Side chains at the interface of a minibinder and a DUF6630 protein

Our target is a DUF6630 domain-containing protein from Ruminococcus, or possibly one domain of it: MGLFDKFKKIQNNDSAENSKMIAEIFRIICKGKESVDAEIAECTNSTKDYAEKNKVQFSERGISSDDADADTLMWIGCVDILINNSYAAELDFSCEVEDLIFSIGKLESFSAENITLDVKDFSYDDDITVWLDELDKKLTERGLCIGGIDIDSDSYVVFLTDINTLGKLKDSACSIGRRIDYAKNL

We start from this 65-residue minibinder: MSFFRLNEADQREFALFILRILEEEAGDDPEFRFYLDRAWEAYERGDYEEWVYWRKQYREYRRSR

Predicted complex (target, then binder):
């Protein structure tokens, strides 16, 4: 068995089961914030209605609310819910380090930790993967890390969580054919 | 490619955050100063689109030199 063995995508044919897992994943990332969790529930329980109501948002990503499958609408919709509520941030792969530091600093979950980041601790000559690794090193003493949500895009969707929770999120996303990992590994 | 979306208040906070960092980096380099002065002027006018343009010029110079 060589490197050419593809991950067999776990086939989950029951959208109701995927819906529940997606809702749980994103509820964990938003730290159970009730208003955000209610929006997640709307997206996962009434996906077509949610997608129609938010058609412009999906079209900005090149996603047709009418033609995309429900699992894609749920996943991307919940990512945007996190971003709109500051539980995740999306950064272009070509961003500057100061963009990354600002974006992390604006996360609701980061504000709660009272951590100060200094741009001078990073080299502008590096790239986002290196900066994410450096961030993780600074966060490890507090049991924290920067997670990433894969949306099949050049951008990085990042969030703050504890290391044990990221492990569980990674397994949960994998179980429905999605990917969550340390952002530096994406 | 889209950048993260910011409301007007967050745009001003972001722009000021970035400008303070760039002031420290630029020092006396005349090309950095030229772009940074334009970016400050755009910031003072509240013209975020123009600020993004001058910040981009600063970034391109930073990476090219």
């Amino acid at each position: 068995m060589g490197l050419f063995d593809k991950f067999k995508k776990i086939q989950n044919n029951d959208s109701a089961e995927n819906s529940k897992m997606i809702a749980e994943i994103f509820r964990i990332i938003c730290k159970g914030k009730e208003s955000v969790d209610a929006e997640i529930a709307e997206c996962t329980n009434s996906t077509k209605d949610y997608a129609e109501k938010n058609k412009v948002q999906f079209s900005e990503r090149g996603i047709s609310s009418d033609d995309a499958d429900a699992d894609t609408l749920m996943w991307i919709g919940c990512v945007d819910i996190l971003i709109n509520n500051s539980y995740a941030a999306e950064l272009d792969f070509s961003c500057e380090v100061e963009d990354l530091i600002f974006s992390i600093g604006k996360l609701e979950s980061f504000s709660a930790e009272n951590i100060t980041l200094d741009v001078k601790d990073f080299s502008y000559d590096d790239d986002i993967t290196v900066w994410l690794d450096e961030l993780d090193k600074k966060l490890t003493e507090r049991g924290l890390c920067i997670g990433g949500i894969d949306i099949d895009s050049d951008s990085y969707v990042v969030f703050l969580t504890d290391i044990n929770t990221l492990g569980k999120l990674k397994d949960s996303a994998c179980s429905i054919g999605r990917r969550i990992d340390y952002a530096k590994n994406l | 490619m889209s950048f993260f979306r910011l409301n007007e208040a967050d745009q001003r906070e972001f722009a000021l955050f970035i400008l303070r960092i760039l002031e420290e980096e630029a020092g006396d380099d005349p090309e950095f100063r030229f772009y940074l002065d334009r970016a400050w002027e755009a910031y003072e006018r509240g013209d975020y689109e123009e600020w993004v343009y001058w910040r981009k010029q600063y970034r391109e110079y930073r990476r090219s030199r």

The site centers on a target helix bearing acidic Glu98 and Asp99, aromatic Phe102 and basic Lys106. Nearby on the target are Val119, Lys120 and the loop residues Glu96 and Tyr124. The binder meets this surface mainly with its first and third helices.

Every structure and binding verdict here comes from computation, not from experiment. Each candidate is made from the best design so far, the incumbent, and compared with it.

We begin with F14L and R55K. In the binder's first helix, Phe14 rests against the target's Asp99 and Phe102, while Arg55, in the third, forms salt bridges with the target's Glu98 and Asp99. Predicted affinity falls far below the incumbent's. The pose shifts, Leu14 keeps only Phe102, and Lys55 hardly reaches Asp99. Both positions lose contacts, so this candidate alone cannot assign the blame.

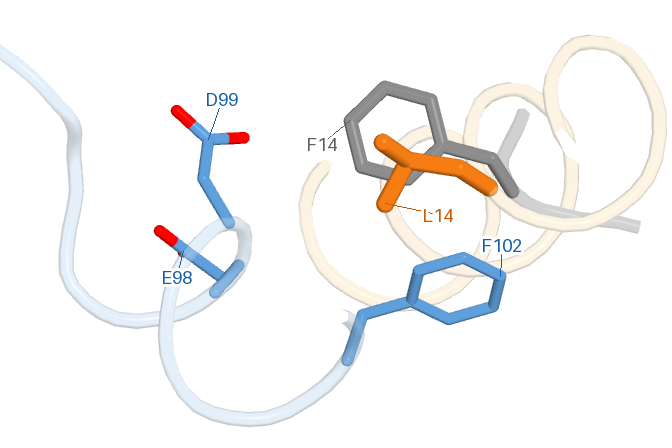
F14L beside the target's Glu98, Asp99 and Phe102, with the old side chain gray, the new one orange and target residues blue. Dashes in these pictures mark polar contacts in a single prediction; the description keeps to bonds found in a majority of the models.

Next come I21L and E24Y, both in the first helix. Ile21 lies against the target's Val119, and Glu24 pairs with its Lys120. In a word, the prediction is worse. Leu21 still meets Val119, and Tyr24 leans on Lys120 without a salt bridge. Losing that charge pair is a plausible cost, though the leucine's different shape could matter too.

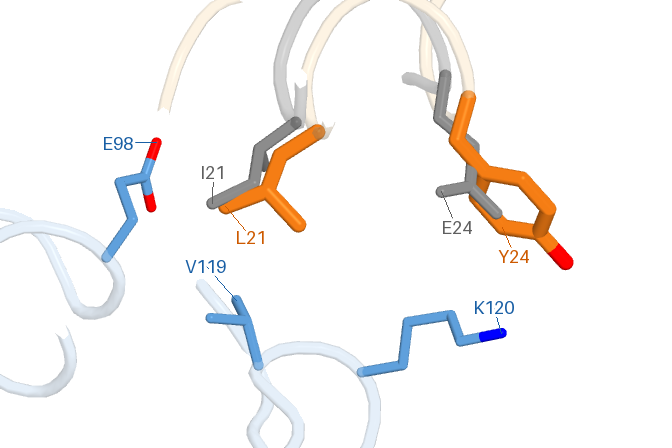
I21L and E24Y near the target's Glu98, Val119 and Lys120.

Now take L22Y with R55K. Leu22, in the first helix, only grazes the target's Glu98, and Arg55 bridges to Glu98 and Asp99. This variant is predicted to bind more strongly than the incumbent, and both swaps carry forward. Tyr22 packs against Glu98 and hydrogen-bonds to it, while Lys55 keeps the bridge to Asp99. Tyrosine offers reach and a hydrogen-bond donor that leucine lacks, which may explain the gain, but the swaps are not separated.

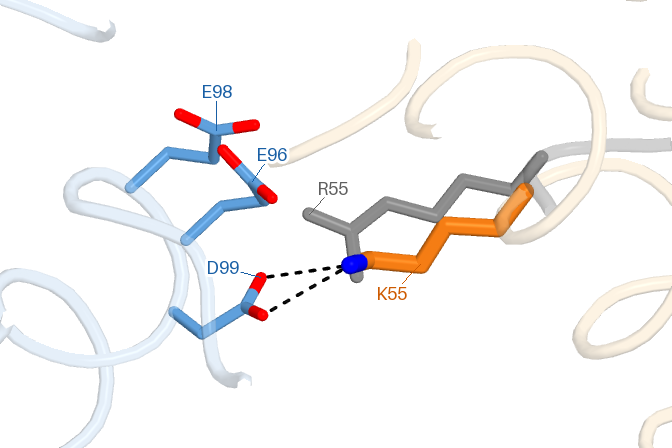
R55K with the target's Glu96, Glu98 and Asp99.

The next candidate combines S2N and E13L. Ser2, in the binder's opening loop, has no stable partner. Glu13, in the first helix, touches the target's Phe102 and pairs with its Lys106. Computed affinity stands above the incumbent's, so we keep both swaps. Asn2 finds no partner either, and Leu13 retains only Phe102. A nonpolar neighbor may suit that ring better than a carboxylate does. Elsewhere, the binder's Arg59 picks up the target's Glu98 and Asp99 as Lys55 lets go of Asp99, so the credit is uncertain.

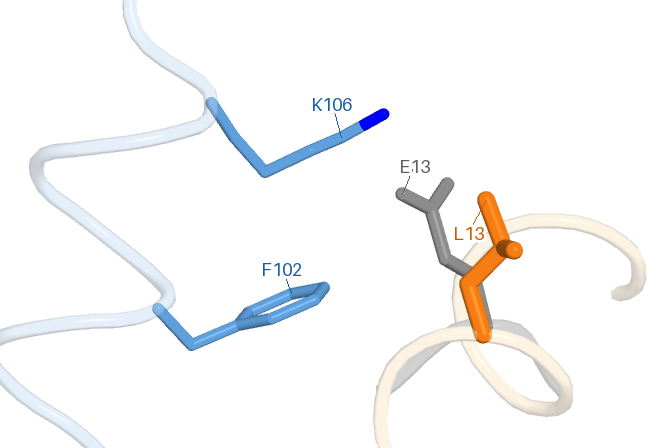
E13L with the target's Phe102 and Lys106.

R62W takes us to the third helix, where Arg62 bridges to the target's Glu96 and Glu98 and lies against its Tyr124. Predicted affinity holds about steady, and the incumbent stays. Trp62 keeps only the Tyr124 contact, while the binder's Lys55 takes over Asp99 and Arg59 bridges to Glu96. The broad ring and these rearranged charges may offset the lost bridges.

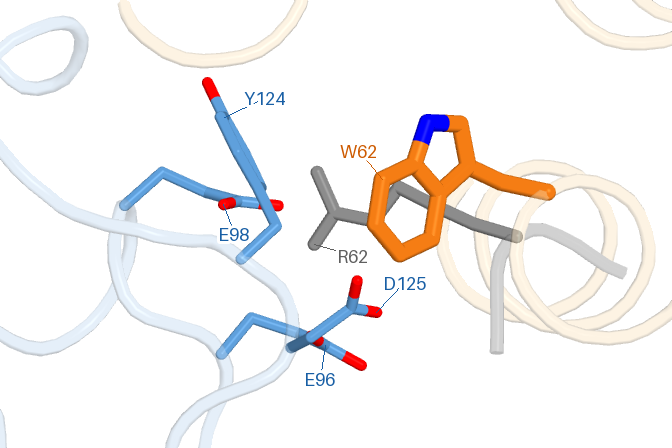
R62W among the target's Glu96, Glu98, Tyr124 and Asp125.

Here is F14L on its own, replacing the ring that touches the target's Asp99 and Phe102. If I had to sum up the prediction, I'd say much worse. Leu14 loses Asp99, the binder's Tyr22 comes off Glu98, and its Glu25 leaves Tyr124. This time a single swap is responsible. The large, flat ring probably helps seat the whole helix.

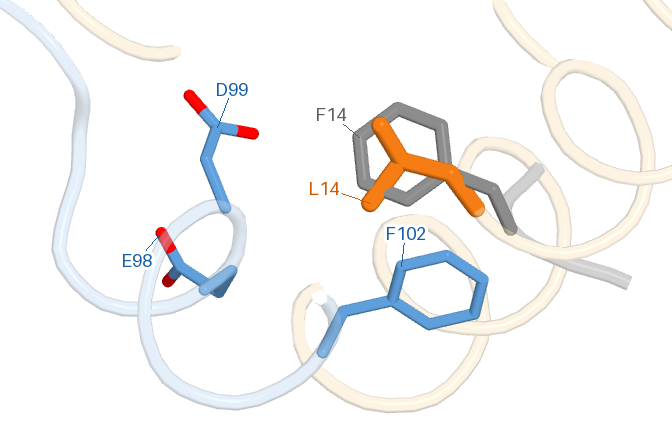
F14L with the target's Glu98, Asp99 and Phe102.

Consider Y22N with R65M. Tyr22 packs and hydrogen-bonds with the target's Glu98, and Arg65, at the binder's tail, just brushes the target's Tyr124. Set against the incumbent, this variant is a far weaker predicted binder. No reliable pose emerges, so we cannot read new contacts. I suspect asparagine is too short to stand in for tyrosine, but the tail swap may contribute.

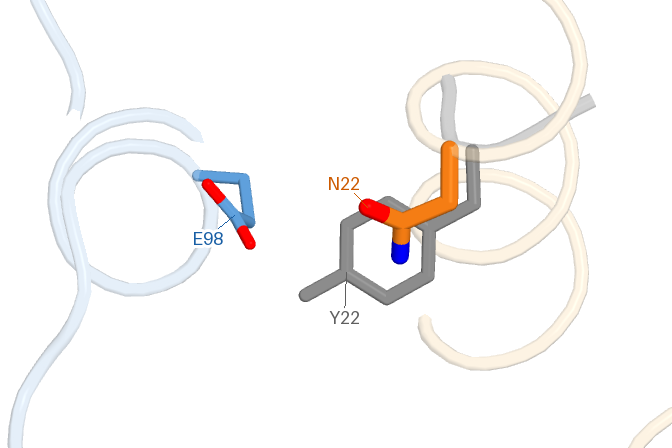
Y22N beside the target's Glu98, with the variant laid onto the earlier design's pose.

R62K and R63I change neighbors in the third helix. Arg62 engages the target's Glu96, Glu98 and Tyr124, while Arg63 bridges to Glu96 and hydrogen-bonds to the backbone of Tyr124. Modelled affinity ends up far below the incumbent's. Lys62 keeps Glu98 and Tyr124, but Ile63 makes no lasting contact, and the binder's Tyr22 loses Glu98. Since position 62 tolerates tryptophan, the loss of Arg63's charge and hydrogen bonding is a reasonable suspect, though it is not isolated.

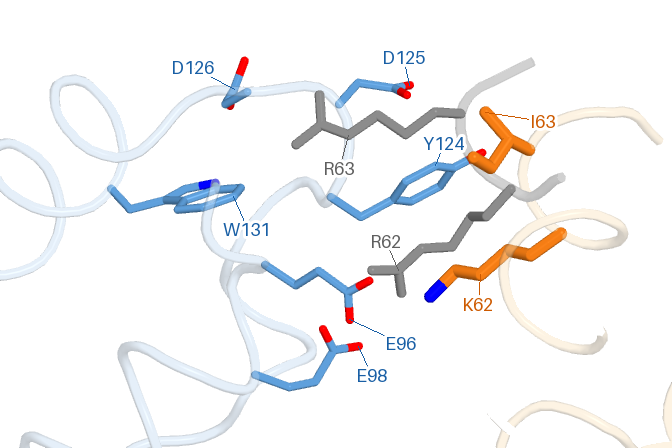
R62K and R63I near the target's Glu96, Glu98, Tyr124, Asp125, Asp126 and Trp131.

Then we have L13F with R62Y. Leu13 sits on the target's Phe102, and Arg62 again starts with Glu96, Glu98 and Tyr124. Predicted affinity drops sharply. Phe13 still touches Phe102, and Tyr62 keeps only Tyr124. The contacts much resemble those of the tolerated R62W, so they don't explain the drop.

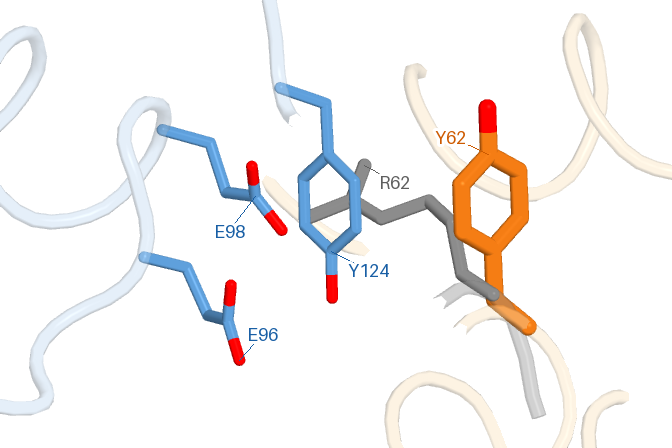
R62Y with the target's Glu96, Glu98 and Tyr124.

R59V replaces a third-helix arginine that lies against the target's Glu96 and bridges to its Glu98 and Asp99. The one-word prediction is better, and this becomes the incumbent. Val59 keeps the Glu96 packing, and the binder's Lys55 recovers its bridge to Asp99. Perhaps the binder's positive side chains were competing for the same acids, and a compact neutral residue relieves the crowding.

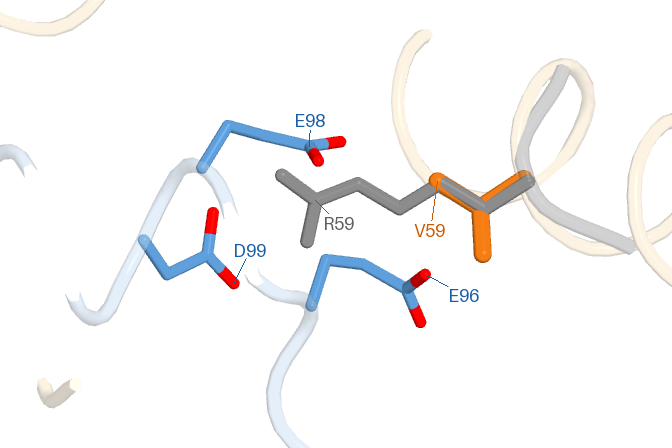
R59V with the target's Glu96, Glu98 and Asp99.

With F14V we return to the ring against the target's Asp99 and Phe102. The variant is expected to bind more weakly than the incumbent. Val14 touches only Phe102, while the binder's Met1 now meets Asp99. Like leucine, valine seems too small to cover both target residues.

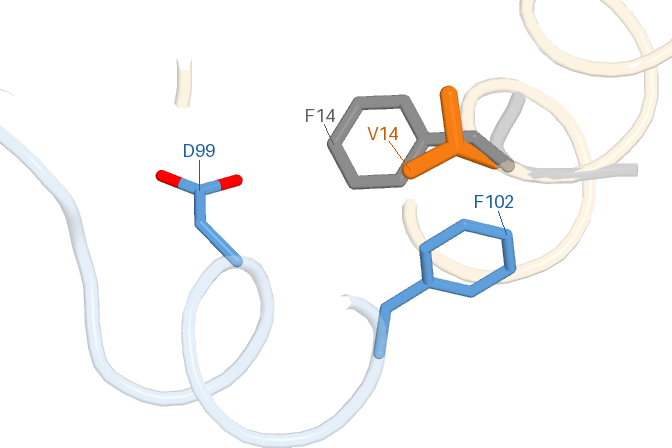
F14V with the target's Asp99 and Phe102.

Next are V59P and R65V. Val59 rests on the target's Glu96, and Arg65 skims its Tyr124. Computed affinity stands about level with the incumbent's, and neither swap is kept. Pro59 still meets Glu96, and Val65 has no steady partner. Proline often strains a helix, but here, near the end of one, it may do as another compact neutral residue.

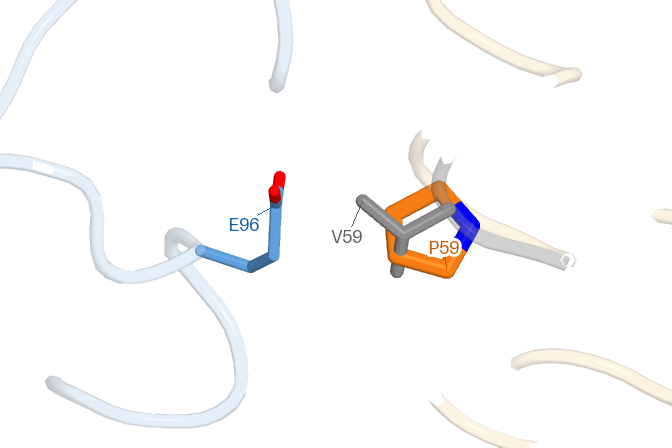
V59P beside the target's Glu96.

R5K alters the binder's opening loop. Arg5 bridges to the target's Asp80, packs against Ile83 and hydrogen-bonds to Asn84, but also sits near the target's like-charged Arg61. Predicted affinity is essentially retained, and so is the incumbent. Lys5 pairs with the target's Glu60 instead, as Arg5 did in the starting design. This loop can apparently trade partners at little cost.

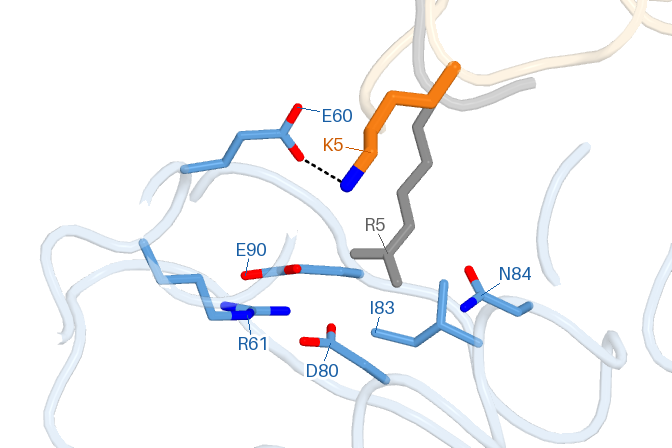
R5K among the target's Glu60, Arg61, Asp80, Ile83, Asn84 and Glu90.

F17D changes a first-helix ring that lies across the target's Glu98 and Phe102. I'd sum up this prediction as far worse. Asp17 touches only Phe102, the binder's Leu13 loses that ring, and its Asp10 loses the target's Lys106. The swap removes nonpolar surface and puts a negative charge near Glu98, and both probably hurt.

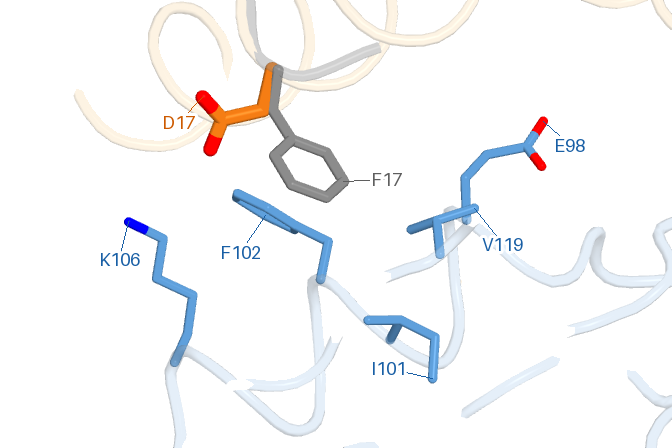
F17D with the target's Glu98, Ile101, Phe102, Lys106 and Val119.

Now pair D10E with F17D. Asp10, in the first helix, bridges to the target's Lys106, and Phe17 covers Glu98 and Phe102. Against the incumbent, this variant is predicted to bind far more weakly. Glu10 finds no stable partner, Asp17 keeps only Phe102, and the binder's Ile21 moves from Val119 to Phe102. F17D alone brings a large loss, so we learn little about D10E beyond its failure to compensate.

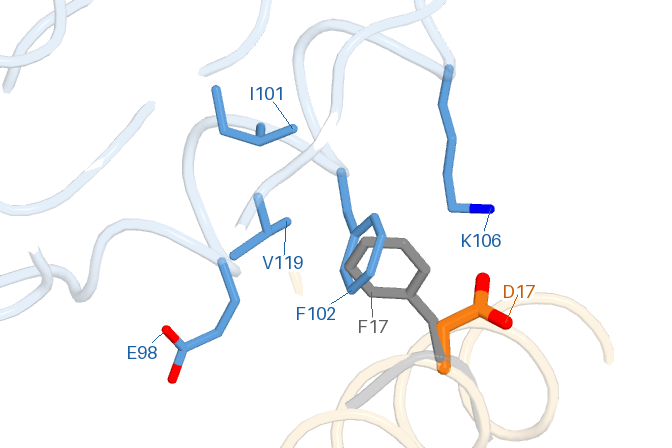
F17D in the double variant, with the target's Glu98, Ile101, Phe102, Lys106 and Val119.

The best design overall is the R59V candidate, which also carries S2N, E13L, L22Y and R55K. It has a confidently modelled interface and is predicted to bind far better than the start: MNFFRLNEADQRLFALFILRIYEEEAGDDPEFRFYLDRAWEAYERGDYEEWVYWKKQYVEYRRSR

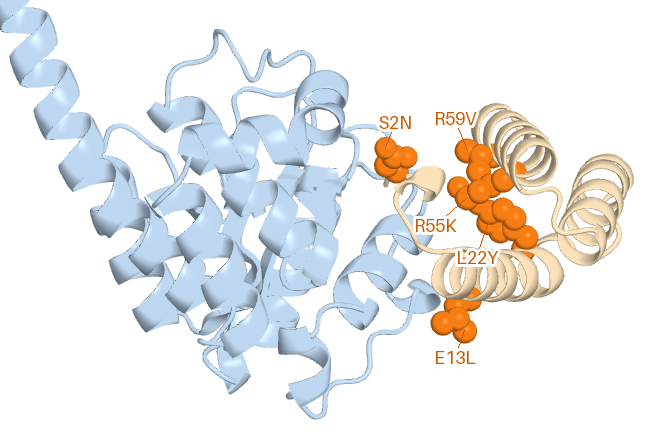
The final complex, with the target pale blue, the binder pale orange and side chains that differ from the start as orange spheres.

So what does this target want? The predictions favor a nonpolar first-helix face around the target's Phe102, with phenylalanines at binder positions 14 and 17, where single swaps give the clearest evidence. Paired swaps suggest leucine at 13, a tyrosine at 22 to reach the target's Glu98, and isoleucine at 21 against its Val119. At the edges, the best design keeps acids at 10 and 24 for the target's Lys106 and Lys120.

On the third helix, the predictions favor selectively placed positive charge, with the binder's Lys55, Arg62 and Arg63 facing the acidic patch and a compact neutral residue at 59. Position 5 accepts lysine, and 62 accepts tryptophan, at least while Arg59 is present. They disfavor smaller aliphatic residues at 14 and aspartate at 17, and, less certainly, shortening Tyr22 or giving up the charges at 24 and 63.